Designing a minibinder against ParE

A methionine sits just beyond a pair of phenylalanines, in a helix near the end of the target chain. The target is the plasmid stabilization system protein ParE from Methylophilus rhizosphaerae, or possibly one domain of it, and the binder is a helical protein of 67 residues. All structures and rankings here come from prediction, and none from measurement.

Target sequence: MQVIFTQGAIDDLSDLKQSLKPELWKTTKKELEDKLKFIEKNPLAQPVPLELQDINSDFRQGLTRYCRIIYEVVEDNIYIYLICNQARDLNAVFFRRMSQHKI

Starting binder: NEEKEFLKKFLMKLFNKVKKIYREIKKELRKKIKEGDKEAKELLEILEIVYEAIMEVIRELMKIVEN

Predicted complex (target, then binder):
């Protein structure tokens, strides 16, 4: 099973790095890496985000202390679509992501 | 503003439905390509063009609804 980052998810990581103090970024990066390793080994163990359930029940979310990872398993691939701060309105963030078509 | 939120949800559902249909058709075409079907390869190229055109329309509608 292969983990694939969309351009939007790559941009999300860059945005997080730029917006967080260096110490918090180091902790956040480590937590995200650990969660992604868990997702890679257990892609179907994570729940469907309630906010997106009626839009697409195939989305899954991984949570860290401060972030959400939104992904989908498609065939043999795990597509990471969005990485954001947990406090954000997931519907609004995801709608904007879809409208932008970031590769 | 209830209409705006309804349209946003509708467009997100439409986006995902079109994407899933595209995935299913692409899956079938890839199987035929592995079997040596040269017409399936041409159909896949056409599918990519049509899919991108449809998705661009949906994205433009999303931008209009948000603004």
């Amino acid at each position: 099973m292969q983990v694939i980052f969309t351009q939007g998810a790559i941009d999300d990581l860059s945005d997080l790095k730029q917006s967080l103090k260096p110490e918090l970024w180091k902790t956040t990066k480590k937590e995200l890496e650990d969660k992604l390793k868990f997702i890679e080994k257990n892609p179907l163990a994570q729940p469907v985000p309630l906010e997106l359930q009626d839009i697409n029940s195939d989305f899954r979310q991984g949570l860290t202390r401060y972030c959400r990872i939104i992904y989908e398993v498609v065939e043999d691939n795990i597509y990471i679509y969005l990485i954001c701060n947990q406090a954000r309105d997931l519907n609004a963030v995801f709608f904007r992501r879809m409208s932008q078509h970031k590769i | 503003n209830e209409e705006k939120e309804f349209l946003k949800k509708f467009l997100m559902k439409l986006f995902n439905k079109v994407k899933k249909i595209y995935r299913e058709i692409k899956k079938e075409l890839r199987k035929k390509i592995k079997e040596g079907d040269k017409e399936a390869k041409e159909l896949l190229e056409i599918l990519e063009i049509v899919y991108e055109a449809i998705m661009e329309v949906i994205r433009e509608l999303m931008k209009i609804v948000e603004n």

In the starting model, the binder's first helix runs past target F95, M98 and I55 toward the strand residues E72 and Y81. Its second helix lies against target F95, M98, S99 and H101. Every mutation is in the binder, and each design is built on and compared with the current lead, initially the starting binder.

What does K19E, a charge reversal in the first helix, do?

Result: The design ranks about level, so the lead stands. K19 only grazes target Y81 and the glutamate finds no lasting partner, which suggests the lysine contributes little.

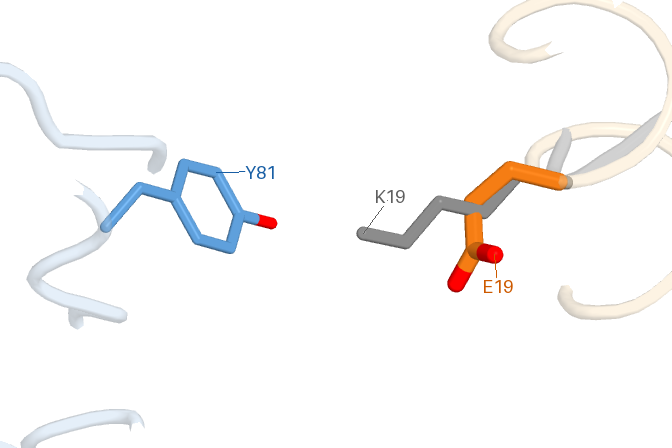
Binder K19E near target Y81, with the old side chain gray, the new one orange and target residues blue. Only one of the repeated predictions is pictured each time, with dashes for its possible hydrogen bonds; the text counts only contacts that most of the models share.

How does the binder fare with two tyrosines, K8Y and R23Y?

Result: It ranks far lower, and no reliable binding pose emerges. In the lead, K8 rests on target F95, while R23 forms a salt bridge with target E72, touches V74 and hydrogen-bonds to Y81. Tyrosine cannot supply that salt bridge, but either mutation could be responsible.

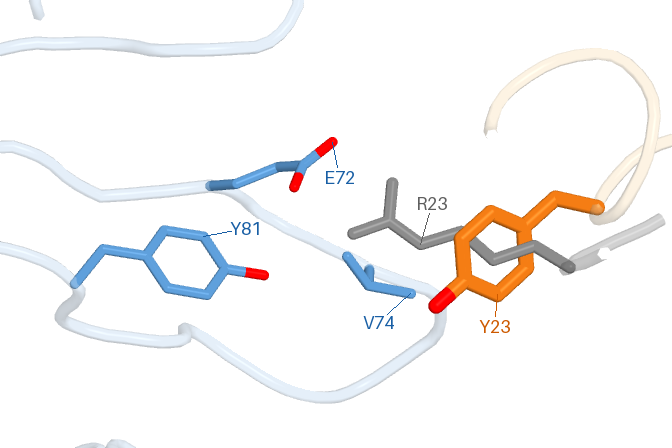
Binder R23Y with target E72, V74 and Y81.

What follows from K8R together with M62Q?

Result: The pair ranks lower. Residue 8 moves from target F95 to N91. In the second helix, M62 lies against target F95, M98 and S99, whereas glutamine keeps only F95. A polar amide may suit this greasy patch poorly, though the two effects cannot be separated.

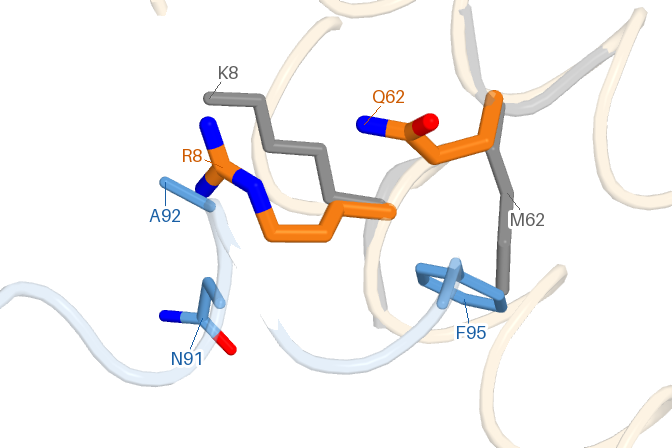
Binder M62Q and K8R with target N91, A92 and F95, the old binder overlaid on the new pose.

Where does R23K rank?

Result: Lower than the lead. Lysine preserves the salt bridge to target E72 but gives up V74 and Y81. Charge alone seems insufficient here, since arginine's broad, flat head can serve several neighbors at once.

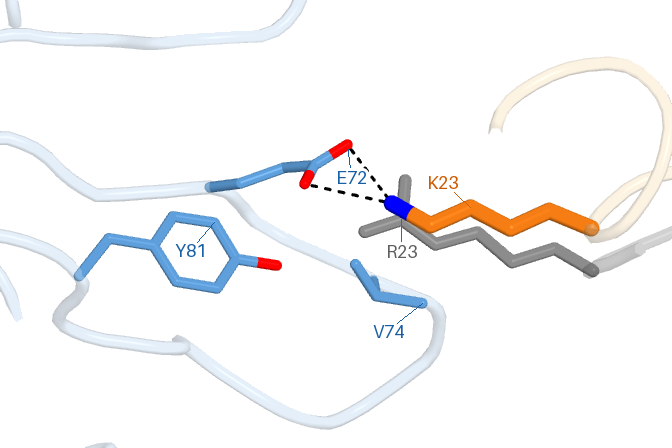
Binder R23K with target E72, V74 and Y81.

What happens with K8M?

Result: The ranking hardly moves, and the mutation is not kept. Methionine leans on target F95 as lysine does, so this contact apparently needs no positive charge.

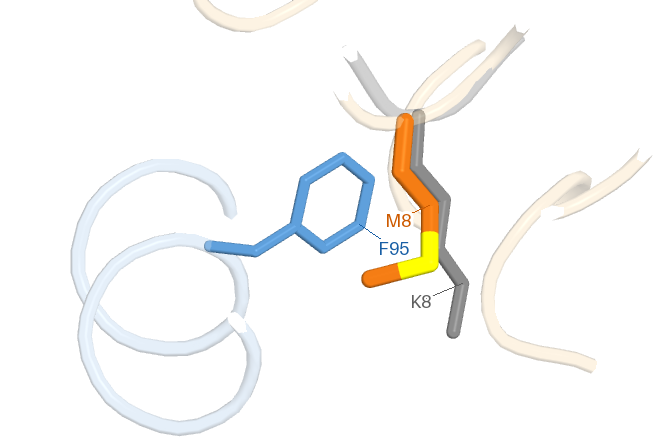
Binder K8M with target F95.

How do R30K and R59K perform together?

Result: This design ranks lower. Residue 30 loses its salt bridge to target E75. Residue 59 stays on target S99 but trades its packing and hydrogen bond with H101 for contact with Q100. Lysine's shorter reach could matter at either position.

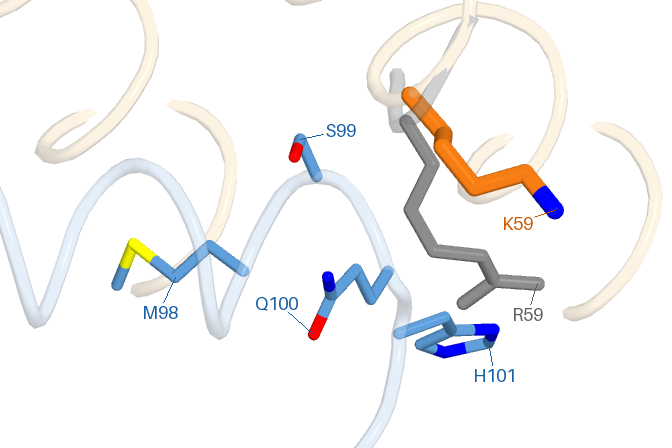
Binder R59K with target M98, S99, Q100 and H101.

What is the effect of N16D in the first helix?

Result: It ranks much the same, leaving the lead unchanged. N16 touches and hydrogen-bonds to target N56, while aspartate merely brushes target I55, N56 and F59. That hydrogen bond appears dispensable in this design.

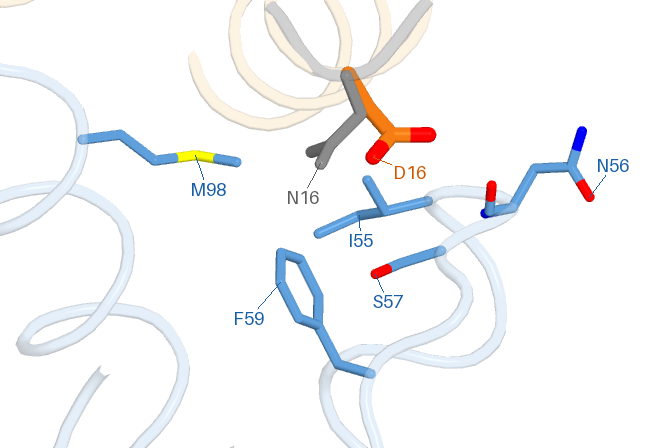
Binder N16D with target I55, N56, S57, F59 and M98.

What comes of combining K8F and E52L?

Result: The combination ranks lower, and the binder shifts on the target. F8 meets target N91 in place of F95. Binder residue 52, previously just skimming target H101, now lies on K102, and binder M12 loses target M98. The added hydrophobic side chains may favor a poorer placement, but neither can be singled out.

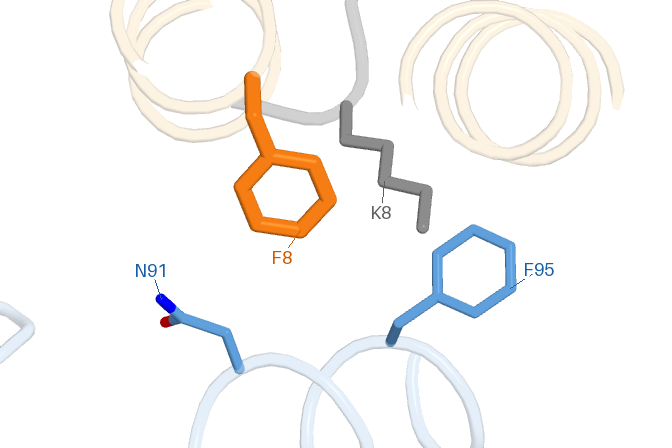
Binder K8F with target N91 and F95.

How does F15L with K19H compare?

Result: It ranks far lower, with no dependable pose. F15 covers target M98 in the lead, and K19 has only a faint contact with target Y81. Losing the aromatic ring is a plausible cause, although the histidine may also contribute.

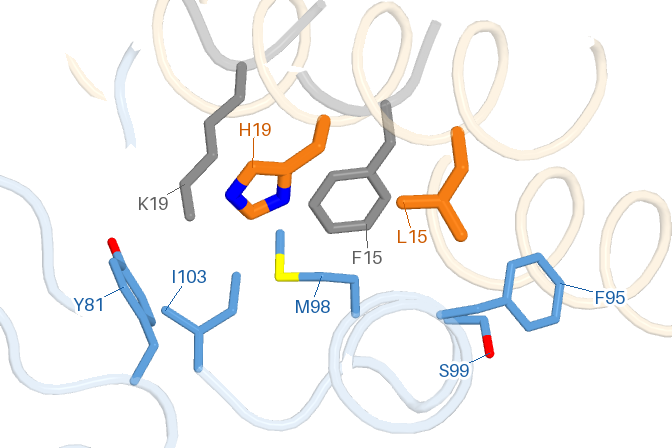
Binder F15L and K19H with target Y81, F95, M98, S99 and I103.

And F15L with R59E?

Result: Again the design ranks far lower, and its placement is uncertain. Besides removing the ring over target M98, it reverses the charge of the arginine that meets target S99 and H101. Suspicion falls on the shared F15L, but that mutation is not tested alone.

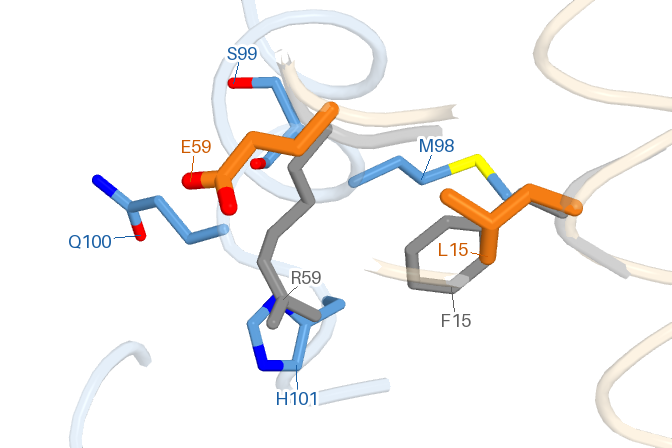
Binder R59E and F15L with target M98, S99, Q100 and H101.

What does K19R do?

Result: It ranks higher and becomes the current lead. Where lysine hardly reaches target Y81, arginine hydrogen-bonds to it and forms a salt bridge with target E72. Binder R23 gives up its own bond to Y81, but both arginines now engage E72, a likely source of the gain.

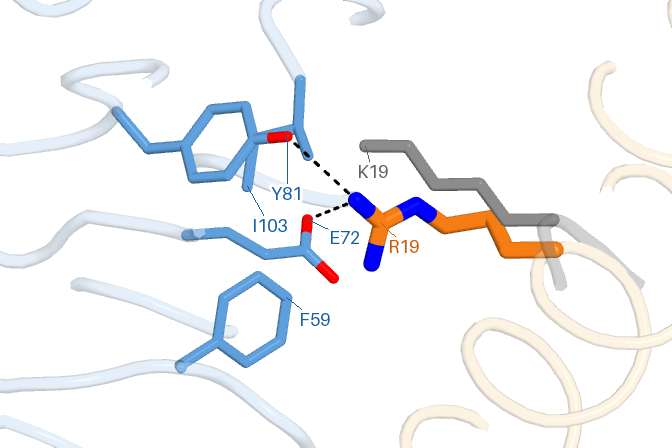
Binder K19R with target F59, E72, Y81 and I103.

How does M12L fare on this lead?

Result: The design ranks far lower. M12 nestles among target I55, F94, F95 and M98, and leucine keeps all but M98. Both side chains are hydrophobic, so the difference probably lies in shape: methionine is long and flexible, while leucine is shorter and branched.

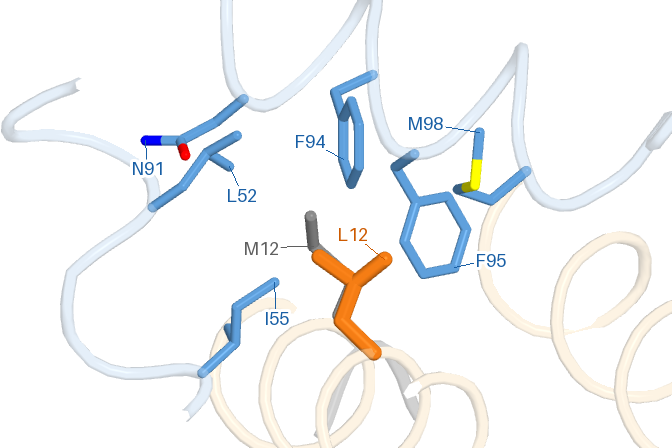
Binder M12L with target L52, I55, N91, F94, F95 and M98.

What about M12L paired with I58L?

Result: This too ranks far lower. Binder residue 58 has no stable target contact in either form. L12 now touches all of methionine's partners, including target M98, so losing M98 cannot be the whole explanation for leucine's showing. The contacts alone do not account for this drop.

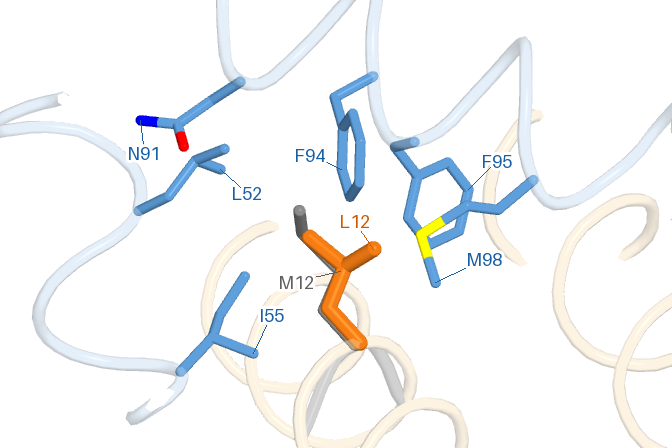
Binder M12L, in the design with I58L, beside target L52, I55, N91, F94, F95 and M98.

What does K38E, in the second helix, change?

Result: The design ranks about the same and is not adopted. Neither side chain holds a contact with the target, which probably explains why the charge reversal is tolerated.

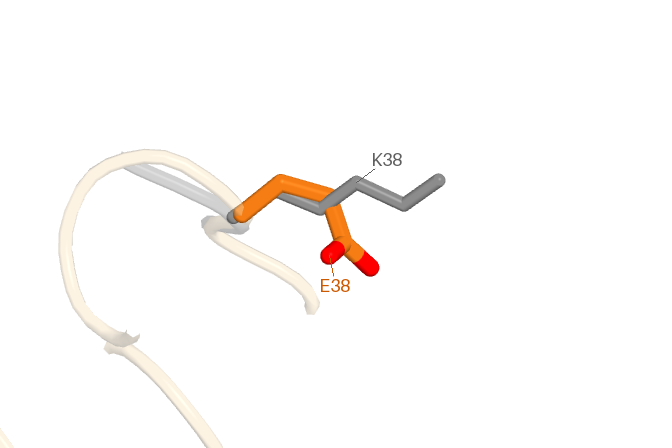
Binder K38E, with no target residue close enough to draw.

Where do M12L and M62R together place the binder?

Result: Far lower than the lead. This time L12 loses target F95. R62 keeps F95 but leaves target M98 and S99, and its charge comes close to that of target R96. Repulsion may add to the harm, though M12L causes a large drop by itself.

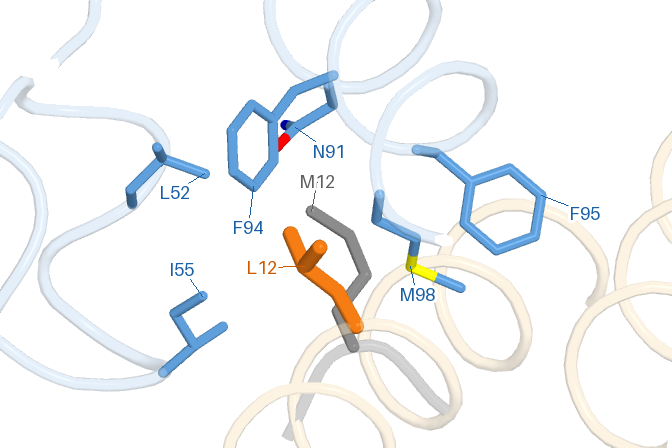
Binder M12L, in the design with M62R, beside target L52, I55, N91, F94, F95 and M98.

What happens when F15Y is combined with M55L?

Result: The design ranks higher and takes over as lead, retaining K19R. Y15 still covers target M98, adds packing against I103 and hydrogen-bonds to the backbone of H101 and I103. Binder L55 reaches target K102, where methionine had no steady partner, and binder E52 gains a salt bridge to K102. The pair seems to secure the target's tail, though the credit cannot be divided.

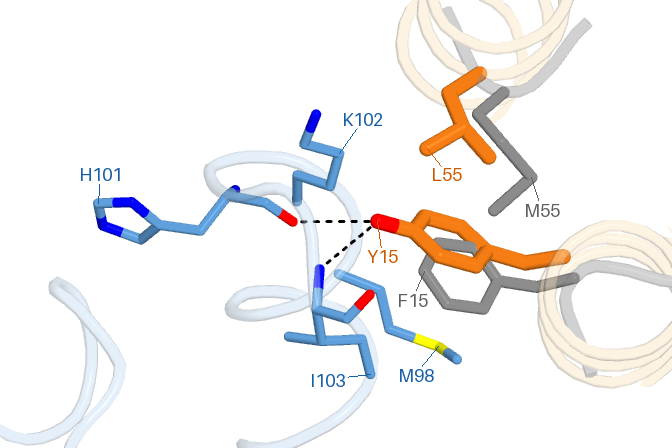
Binder F15Y and M55L with target M98, H101, K102 and I103.

How does Y15L with M62R fare?

Result: It ranks far lower, and the pose moves. L15 sits on target F95, M98 and S99, leaving I103, and has no hydroxyl to bond with the tail's backbone. R62 stays on target F95 and hydrogen-bonds to N91 but loses M98 and S99. Either loss could matter.

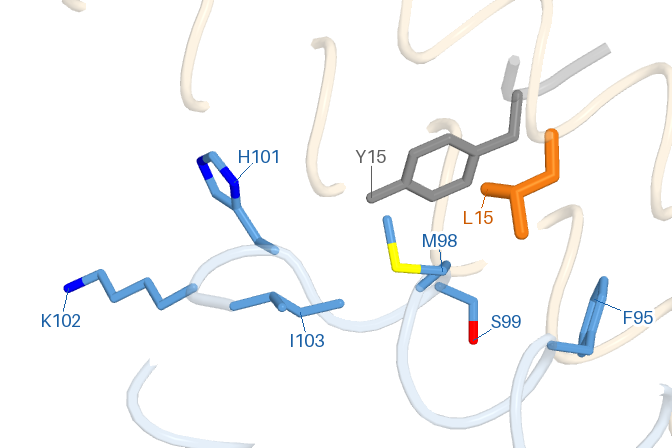
Binder Y15L with target F95, M98, S99, H101, K102 and I103.

What does M62R do alone?

Result: It is enough to make the design rank far lower. Of target F95, M98 and S99, arginine keeps only F95. Binder Y15 also loses its bond to the backbone of target H101, and binder L55 leaves target K102. As with glutamine earlier, a polar end seems ill suited to this patch.

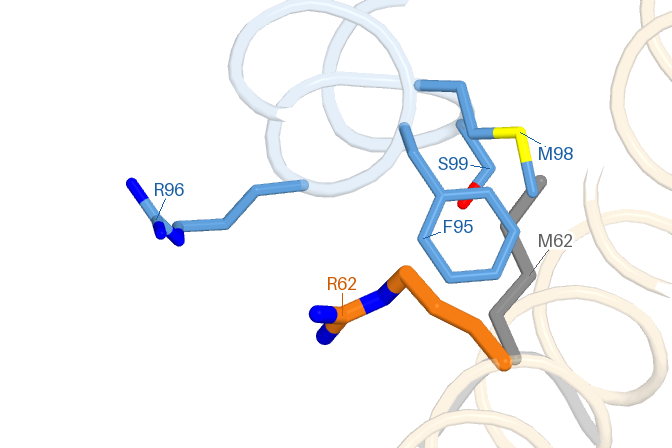
Binder M62R with target F95, R96, M98 and S99.

What is the outcome of N16L with E52D?

Result: The pair ranks far lower. N16 hydrogen-bonds to target N56 and the backbone of I55, whereas leucine packs against target L52, I55, F59 and M98. The shorter binder D52 loses target K102, and binder K9 loses its salt bridge to target D54. The new hydrophobic contacts apparently do not make up for the polar ones, but neither mutation is isolated.

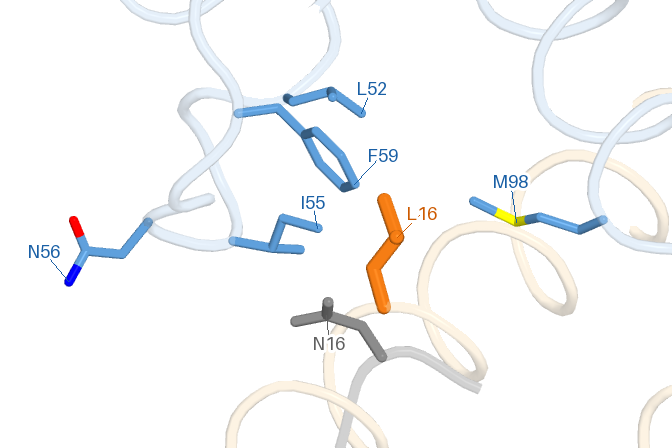
Binder N16L with target L52, I55, N56, F59 and M98.

The best design overall carries K19R, F15Y and M55L. It ranks far higher than the starting binder, and its interface is predicted with confidence.

Final binder: NEEKEFLKKFLMKLYNKVRKIYREIKKELRKKIKEGDKEAKELLEILEIVYEAILEVIRELMKIVEN

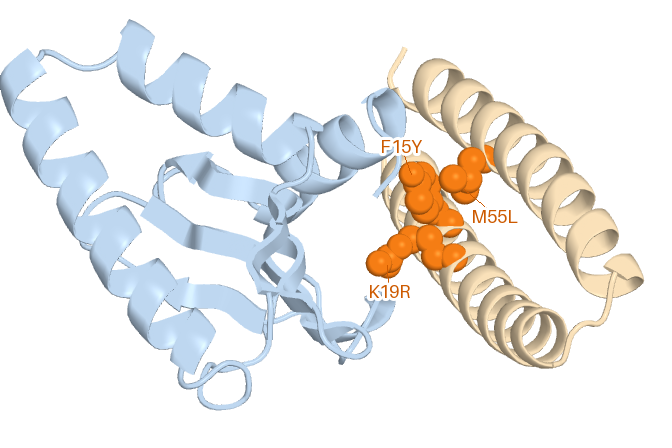
The final complex, with the target pale blue, the binder pale orange and side chains that differ from the start as orange spheres.

The predictions favor flexible methionines at binder positions 12 and 62, against the target's hydrophobic patch of I55, F95 and M98. They favor an aromatic ring at 15 over target M98, with tyrosine in the best design also bonding to the tail's backbone. Arginines at 19 and 23 suit target E72 and its neighbors Y81 and V74 better than lysines do. With less certainty, they support binder L55 and E52 beside target K102, R59 beside target S99, and a small polar residue at 16.

The clearest things to avoid are leucine at binder position 12, arginine at 62 and lysine at 23. Leucine at 15 and aromatic rings at 8 also accompany lower rankings, though only alongside other mutations. Methionine at 8 and glutamate at 38 make little predicted difference.